Our target today is a DUF952 domain-containing protein from an Alphaproteobacteria bacterium, and our starting design is an 86-residue minibinder. Every structure and binding effect we discuss is a computational prediction, and none has been measured in a laboratory.

Here is the target: MRQFIAMNTFYHLAFFATWRAASRGKQYPGSPNNQRDGFVQLSPKTQVRASSSRHRVECDNILSAFIDAKRLEPNLRLEVSSSGKLFPHFYGKLPLDNALTVIPLLLDKEGQHEFPPDIPAPNNS

And here is the starting design: MSRRNRIIFDMIMHMIPPSRDPERRERFRRKLFRELGLDPDAVSSEEGLREARRKLAGESEDRPYDLAEDMFRDANREGREAARRR

The predicted pose of the binder on its target:
Amino acid sequence: MRQFIAMNTFYHLAFFATWRAASRGKQYPGSPNNQRDGFVQLSPKTQVRASSSRHRVECDNILSAFIDAKRLEPNLRLEVSSSGKLFPHFYGKLPLDNALTVIPLLLDKEGQHEFPPDIPAPNNS
Amino acid sequence: MSRRNRIIFDMIMHMIPPSRDPERRERFRRKLFRELGLDPDAVSSEEGLREARRKLAGESEDRPYDLAEDMFRDANREGREAARRR
Repeated sequence: MRQFIAMNTFYHLAFFATWRAASRGKQYPGSPNNQRDGFVQLSPKTQVRASSSRHRVECDNILSAFIDAKRLEPNLRLEVSSSGKLFPHFYGKLPLDNALTVIPLLLDKEGQHEFPPDIPAPNNS
Repeated sequence: MSRRNRIIFDMIMHMIPPSRDPERRERFRRKLFRELGLDPDAVSSEEGLREARRKLAGESEDRPYDLAEDMFRDANREGREAARRR
């Protein structure tokens, strides 16, 4: 059961303070950029490390939320991002109940974020 | 345990067993146990983590977040300091 869920998991990189503040309101509104764009950008498993390296390098208060894709499907759209690749966009505020878990992304000795070993390394890093 | 406290416990657990640095793992395990009133020398890691889970389940919502934030800040400070020393 857990292995099947992990294969259908999307990820979101959040600042700790934003996630903590949202816990009081039960819904996560997204980053400031997400709020301006009207959707929360999620990442597939194969892209979340690259997103961290591209957009969050050396940031020291970053969480990765593990999101059950099946519970989000009515409001998910696969859309082309600024990178030219397809990413899931969740239209609306993300219910916190949809988070399977949230982990801190600690900085290693090189200033890169540490992910669990089952998250693939970026191909071009 | 409430969903929020389970999520906070999971956050804390990912700080404790960073598989790449046993000394850091042990330091953070001891910090967690001290903050929850557990003697890290008197209990096994497995028993202590089980008890830590029970203690966090009974805490107010804010205290577990305060502990997680403090441990997260310490963990990142150590990573940045190690990178500078190279």

The binder rests on the target mainly through two helices. Along helix 1, I7, M11 and H14 lie against the target strand running from V102 to P104, and R3 forms a salt bridge with target D97. Along helix 4, Y65, A68, E69 and F72 gather around target F16, while D66 and E69 pair with target R20. Farther on, the binder's N76 and R80 reach the target loop at D60.

A script picks mutations in the binder, and we compare each candidate with the baseline, meaning the best design so far.

## Candidate 1: D10Y, R24V, A83Q

We begin with three mutations. D10 hydrogen-bonds to target T101, the binder's R24 grazes target L106, L107 and E114, and A83 rests on target K109.

The binder with this trio is predicted to underperform the baseline. It sits differently, and none of the new side chains keeps a steady contact. Tyrosine may be too bulky beside target T101, but we cannot separate the three effects.

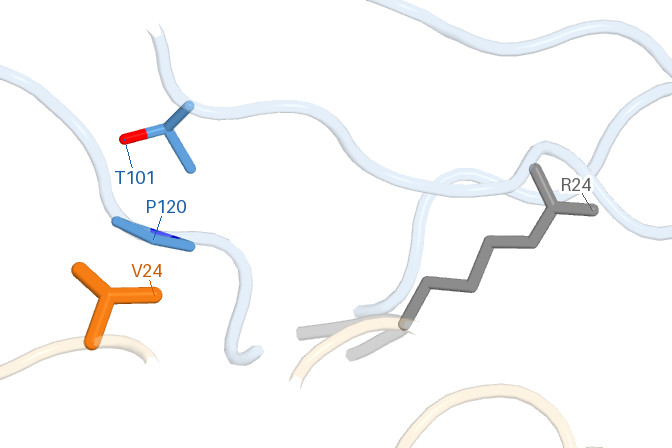
R24V with the old binder laid onto the new pose, showing the old side chain in gray, the new one in orange, and target T101 and P120 in blue. Each close-up shows one of several predicted models, with close polar atoms joined by dashes; the description keeps to bonds found in a majority of the models.

## Candidate 2: R4L, H14M, A75L

R4 hydrogen-bonds to the backbone of target S23, H14 lies against target I103 and P104, and A75 touches target L106.

Checked in silico, this set looks like a major downgrade. No reliable pose emerges, so we have no new contacts to read. Leucine cannot make the arginine's hydrogen bond, which may be part of the cost.

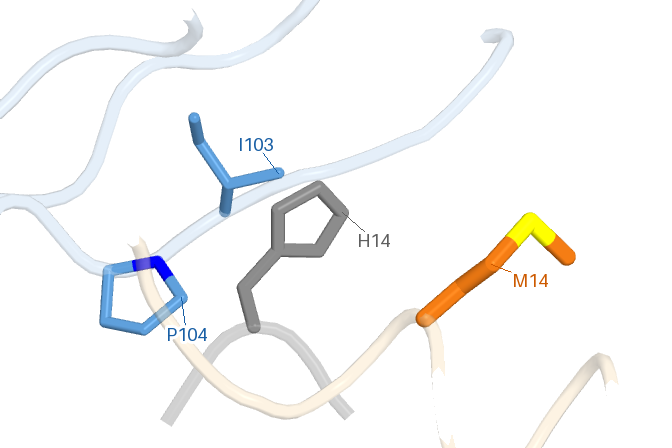
H14M with the variant laid onto the earlier pose, beside target I103 and P104.

## Candidate 3: R4K

Now take R4 alone, with its bond to the backbone of target S23, and keep the positive charge.

In the R4K variant, predicted binding is weaker than in the baseline. Lysine finds no lasting partner, and A75 comes away from target L106. Charge alone seems insufficient here, and arginine's reach and broad hydrogen-bonding tip probably matter.

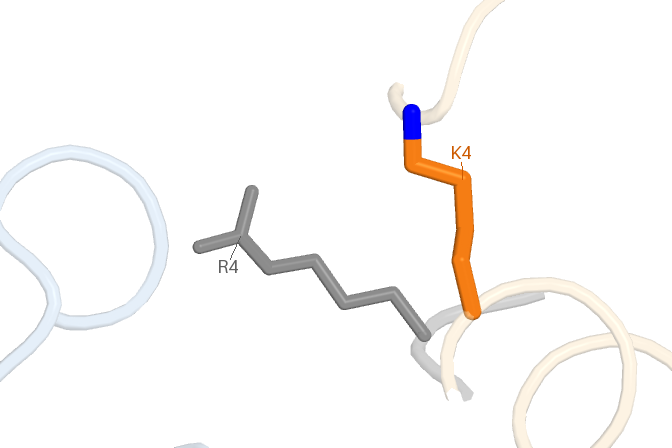
R4K with the old binder laid onto the new pose, and no target residue near enough to draw.

## Candidate 4: E69W, G79H

E69 lies against target F16 and forms a salt bridge with target R20. G79 only brushes target L107 and D108.

E69W and G79H leave us with a weaker binder in the prediction. Tryptophan keeps the F16 contact without the salt bridge, and histidine reaches target D108 and K109. The pose shifts, and I7 and M11 lose target V102. The added bulk may be levering helix 1 off the strand, though either mutation could be responsible.

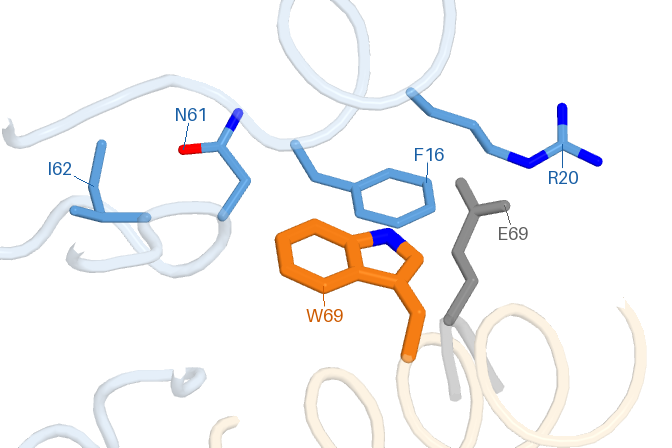
E69W among target F16, R20, N61 and I62.

## Candidate 5: R3S

Near the start of helix 1, R3 leans on target D97 and forms a salt bridge with it.

The binder bearing R3S is predicted to engage the target more tightly than the baseline does, so we carry it forward. Serine hydrogen-bonds to target D97, R6 reaches the backbone of target A99, and I7 meets target L96. Some contacts go, including E69's salt bridge. My reading is that the shorter side chain lets this end of the helix settle closer.

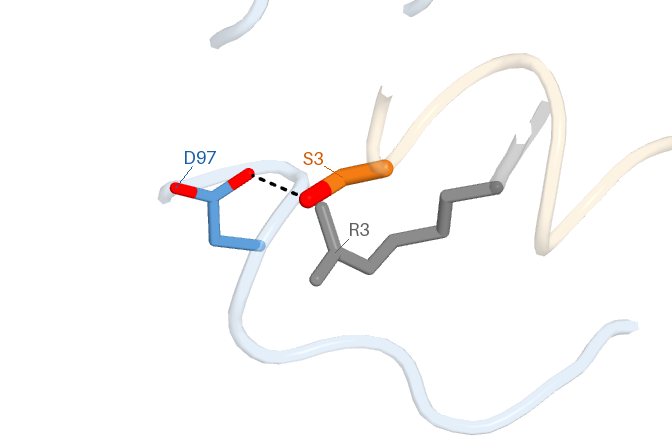
R3S next to target D97.

## Candidate 6: D10Q, Y65D, N76I

In our new baseline, D10 touches target T101, and Y65 lies on target W19 and R20. N76 sits against target D60 and L107, hydrogen-bonding to the latter's backbone.

The binder with these mutations is predicted to fall far below the baseline, and it has no dependable pose. Losing an aromatic face at 65 or a hydrogen-bonding amide at 76 could each hurt, and glutamine may contribute too.

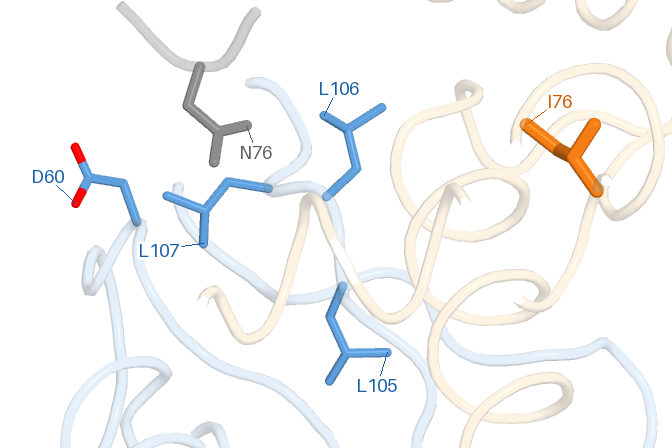
N76I with the variant laid onto the earlier pose, near target D60, L105, L106 and L107.

## Candidate 7: P18V, Y65F

P18, in the loop after helix 1, nestles against target F115 and P116. Y65, again, covers target W19 and R20.

In silico, the pair looks like a downgrade. Valine touches target E114 instead, while phenylalanine meets target F16, R20 and S23. The hydrogen bonds from S3 and R6 to target D97 and A99 disappear. Proline's rigid ring may help shape the loop, but this candidate cannot tell us which mutation matters.

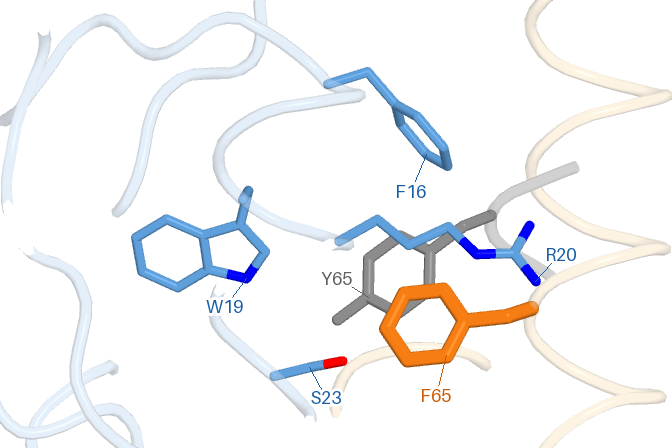
Y65F among target F16, W19, R20 and S23.

## Candidate 8: R6D

R6 hydrogen-bonds to the backbone of target A99 and L100, and this mutation reverses its charge.

In the R6D variant, the computed bond with the target is much weaker than in the baseline. Aspartate makes no steady contact, and S3 and R4 lose their holds on target D97 and S23. That makes chemical sense: aspartate cannot donate hydrogen bonds to backbone carbonyls, and the nearby target D97 may repel it.

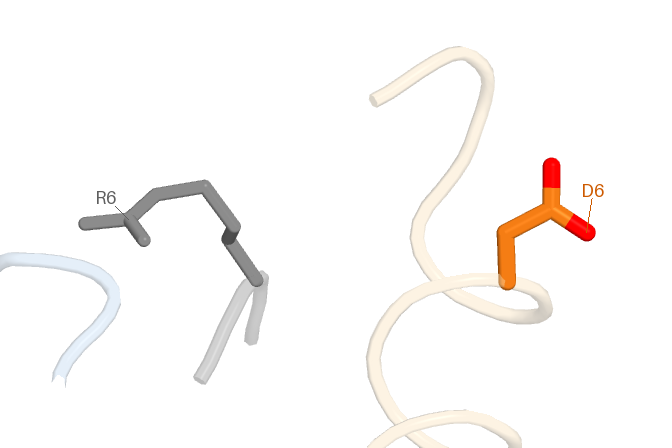
R6D with the old binder laid onto the new pose, and no target residue within drawing range.

## Candidate 9: A68R

On helix 4, the small methyl group of A68 sits against target F16.

A68R leaves the binder far weaker, according to the prediction. Arginine reaches over to hydrogen-bond with the backbone of target V102, but S3 and R4 again lose their holds. The site probably lacks room for a larger residue, and the new bond does not appear to compensate.

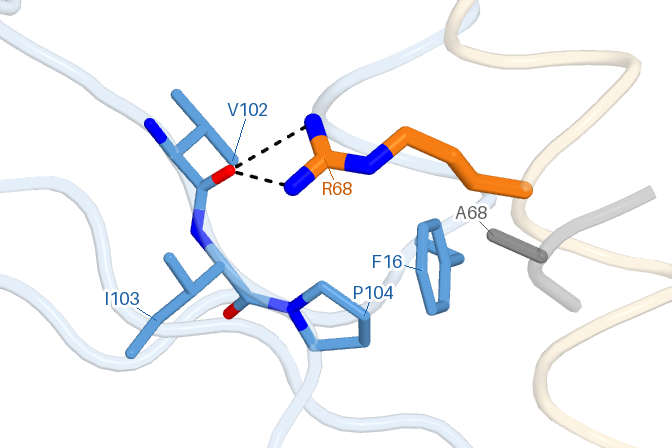
A68R beside target F16, V102, I103 and P104.

## Candidate 10: A68T

Let's stay with A68 and its contact with target F16, and take a smaller step in size.

The binder bearing A68T is expected to engage the target far less tightly than the baseline. Threonine only skims F16, and the same helix 1 contacts go. Together, the two candidates suggest a close fit around alanine. Threonine's branched side chain is also less comfortable in a helix.

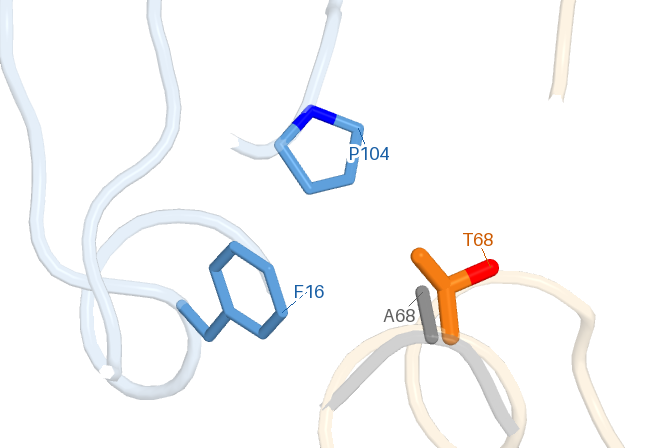
A68T beside target F16 and P104.

## Candidate 11: Y65F, G79A

Y65F returns with a different partner. The tyrosine rests on target W19 and R20, while G79 has no consistent contact.

The binder with this pair is predicted to outbind the baseline, and we keep both mutations. Phenylalanine stays on target R20, and alanine lightly touches target L107 through K109. E69 regains its salt bridge, and F28 meets target L106. Alanine may stiffen helix 4. Since candidate 7 also carries Y65F, the contrast points to a cost from P18V, a benefit from G79A, or both.

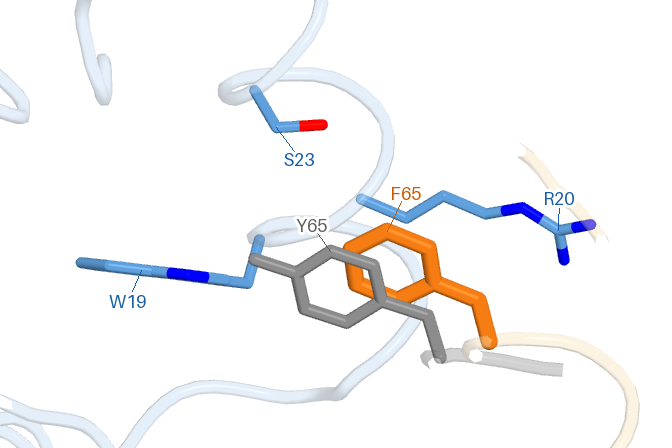
Y65F near target W19, R20 and S23.

## Candidate 12: D10S, R73H, A83R

D10 now hydrogen-bonds to target T101 and the backbone of target V102. R73 hardly reaches target D60 and N61, and A83 just grazes target K109.

Checked in silico, these three look like an upgrade, and they join the baseline. Serine preserves the aspartate's bonds without its charge. Position 73 now hydrogen-bonds to target D60 and, through a backbone bond, to N61. R83 forms a salt bridge with target E58 and bonds to the backbone of target K109. A better match to this acidic loop is a plausible explanation, though the credit belongs to the set.

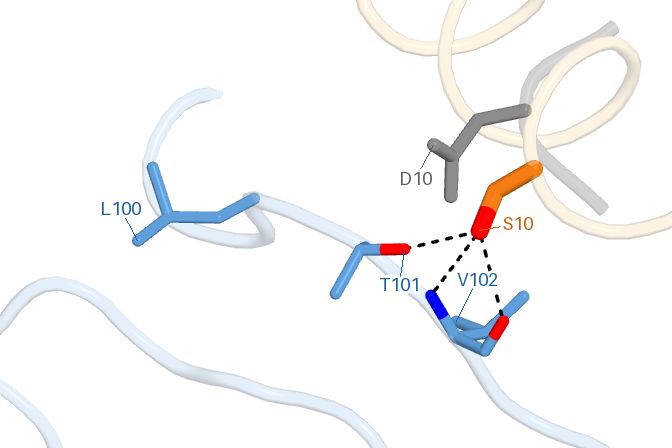
D10S alongside target L100, T101 and V102.

## Candidate 13: F28L, F65L, F72H

Here we replace three phenylalanines. F28 touches target L106, F65 lies on target R20, and F72 spans target F16 and P104 through L106.

In this variant, modelled binding is weaker than in the baseline. L28 loses contact, while L65 touches target F16 and R20. H72 keeps F16 and P104 and bonds to the backbone of target L105. The pose shifts, and R6 lets go of target L96 and D97. Smaller or more polar side chains may cover this largely nonpolar surface less well.

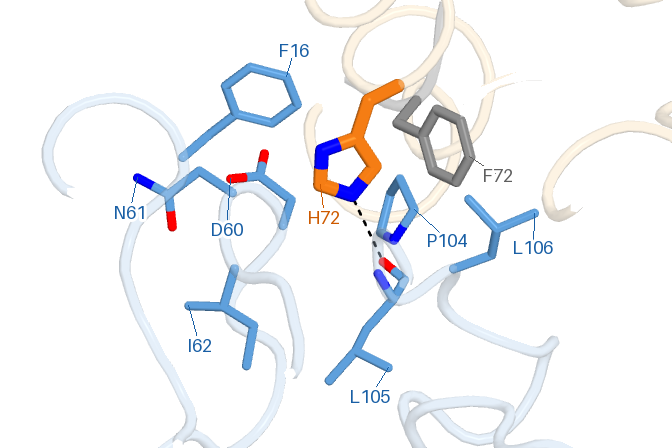
F72H surrounded by target F16, D60 through I62, and P104 through L106.

## Candidate 14: S19R, E69Y

S19 hydrogen-bonds to target E114. E69 touches target F16, pairs with target R20, and makes a backbone hydrogen bond with target N61.

S19R and E69Y leave a much weaker binder in the calculation. Arginine finds no stable partner, even with target E114 on offer, and tyrosine retains only F16. As in candidate 4, an aromatic at 69 gives up the salt bridge. That suggests the acid matters, although neither candidate tests it alone.

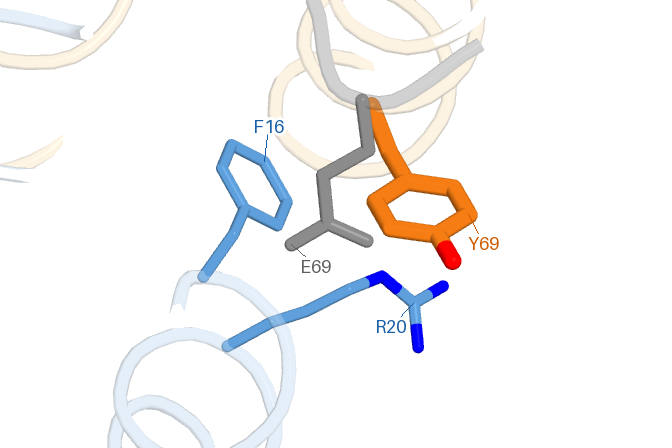
E69Y with the old binder laid onto the new pose, near target F16 and R20.

## Candidate 15: N76F

N76 rests on target L107 and hydrogen-bonds both to its backbone and to target D60.

The binder bearing N76F is predicted to hold the target far less tightly than the baseline. The ring touches the same residues but makes neither hydrogen bond. This spot seems to need a polar side chain, which also fits the isoleucine in candidate 6.

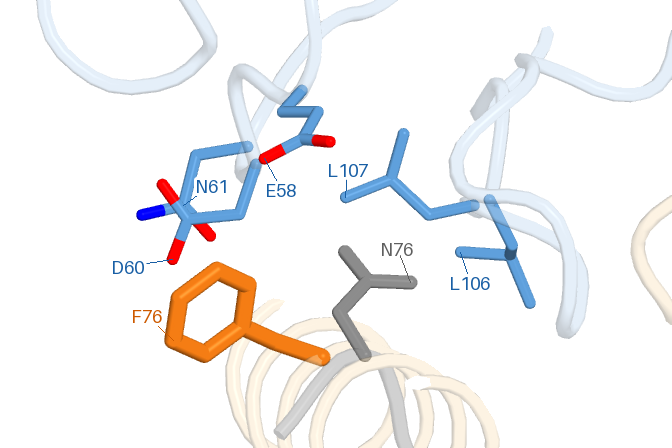
N76F among target E58, D60, N61, L106 and L107.

## Candidate 16: P17L

Back in the binder's loop, P17 sits against target L106.

The binder with P17L is predicted to underperform the baseline by a wide margin. Leucine makes no lasting contact, and the start of helix 1 rearranges, with S3 and R6 leaving target L96. Proline probably holds the loop in shape, though the contacts alone do not explain so large a drop.

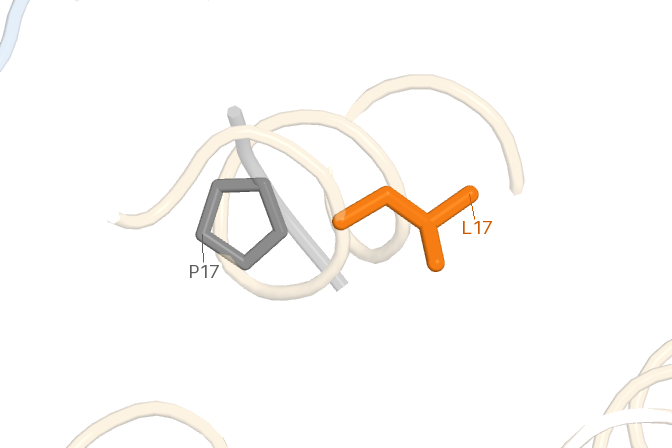
P17L with the old binder laid onto the new pose, and no target residue close enough to show.

## Candidate 17: I7L, F65H

I7 tucks against target W19, S23 and L96, and F65 lies on target R20.

In silico, this pair looks like a steep downgrade. Histidine keeps R20, but leucine moves over to target A99 and T101, while S3 and R6 lose target L96. Isoleucine's particular shape may seat helix 1, though the more polar ring at 65 could share the blame.

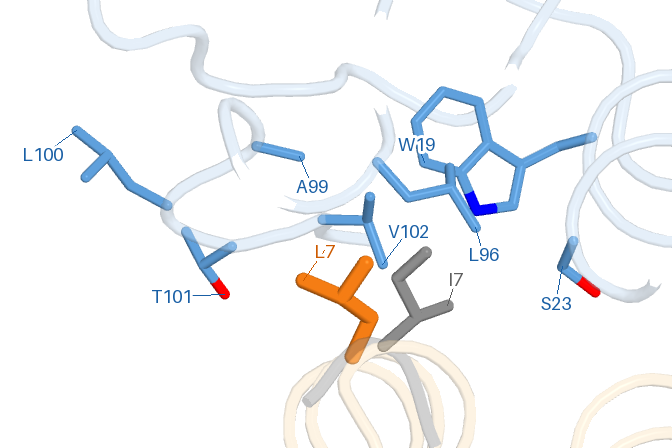
I7L with target W19, S23, L96 and A99 through V102.

## What the predictions favor

The best design overall is candidate 12, which carries R3S, D10S, Y65F, R73H, G79A and A83R. It has a confidently modelled interface and is predicted to bind far better than the starting design.

Here is its sequence: MSSRNRIIFSMIMHMIPPSRDPERRERFRRKLFRELGLDPDAVSSEEGLREARRKLAGESEDRPFDLAEDMFHDANREAREARRRR

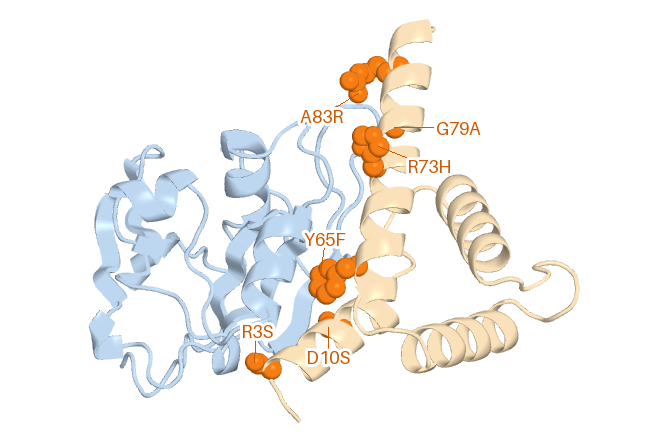
The final complex, with the target in pale blue, the binder in pale orange, and side chains that differ from the start as orange spheres.

So what does this target want? On helix 1, the predictions favor a small serine at 3, with arginines at 4 and 6 to reach the target's helices and backbone. They also favor keeping isoleucine at 7, against target W19 and L96, and a short polar residue at 10, beside target T101. M11 and H14 cover the target strand, and the prolines at 17 and 18 meet target L106 and F115.

On helix 4, they favor an aromatic at 65, alanine at 68, glutamate at 69 and phenylalanine at 72, all gathered around target F16 and R20. Toward the acidic target residues E58 and D60, they favor hydrogen-bond donors and positive charge, as H73, N76, R80 and R83 provide. Several of these preferences rest on mutations tested together.

The clearest warnings come from single mutations. The predictions argue against lysine at 4, an acid at 6, leucine in place of proline at 17, extra bulk at 68, and a nonpolar ring in place of the hydrogen-bonding asparagine at 76.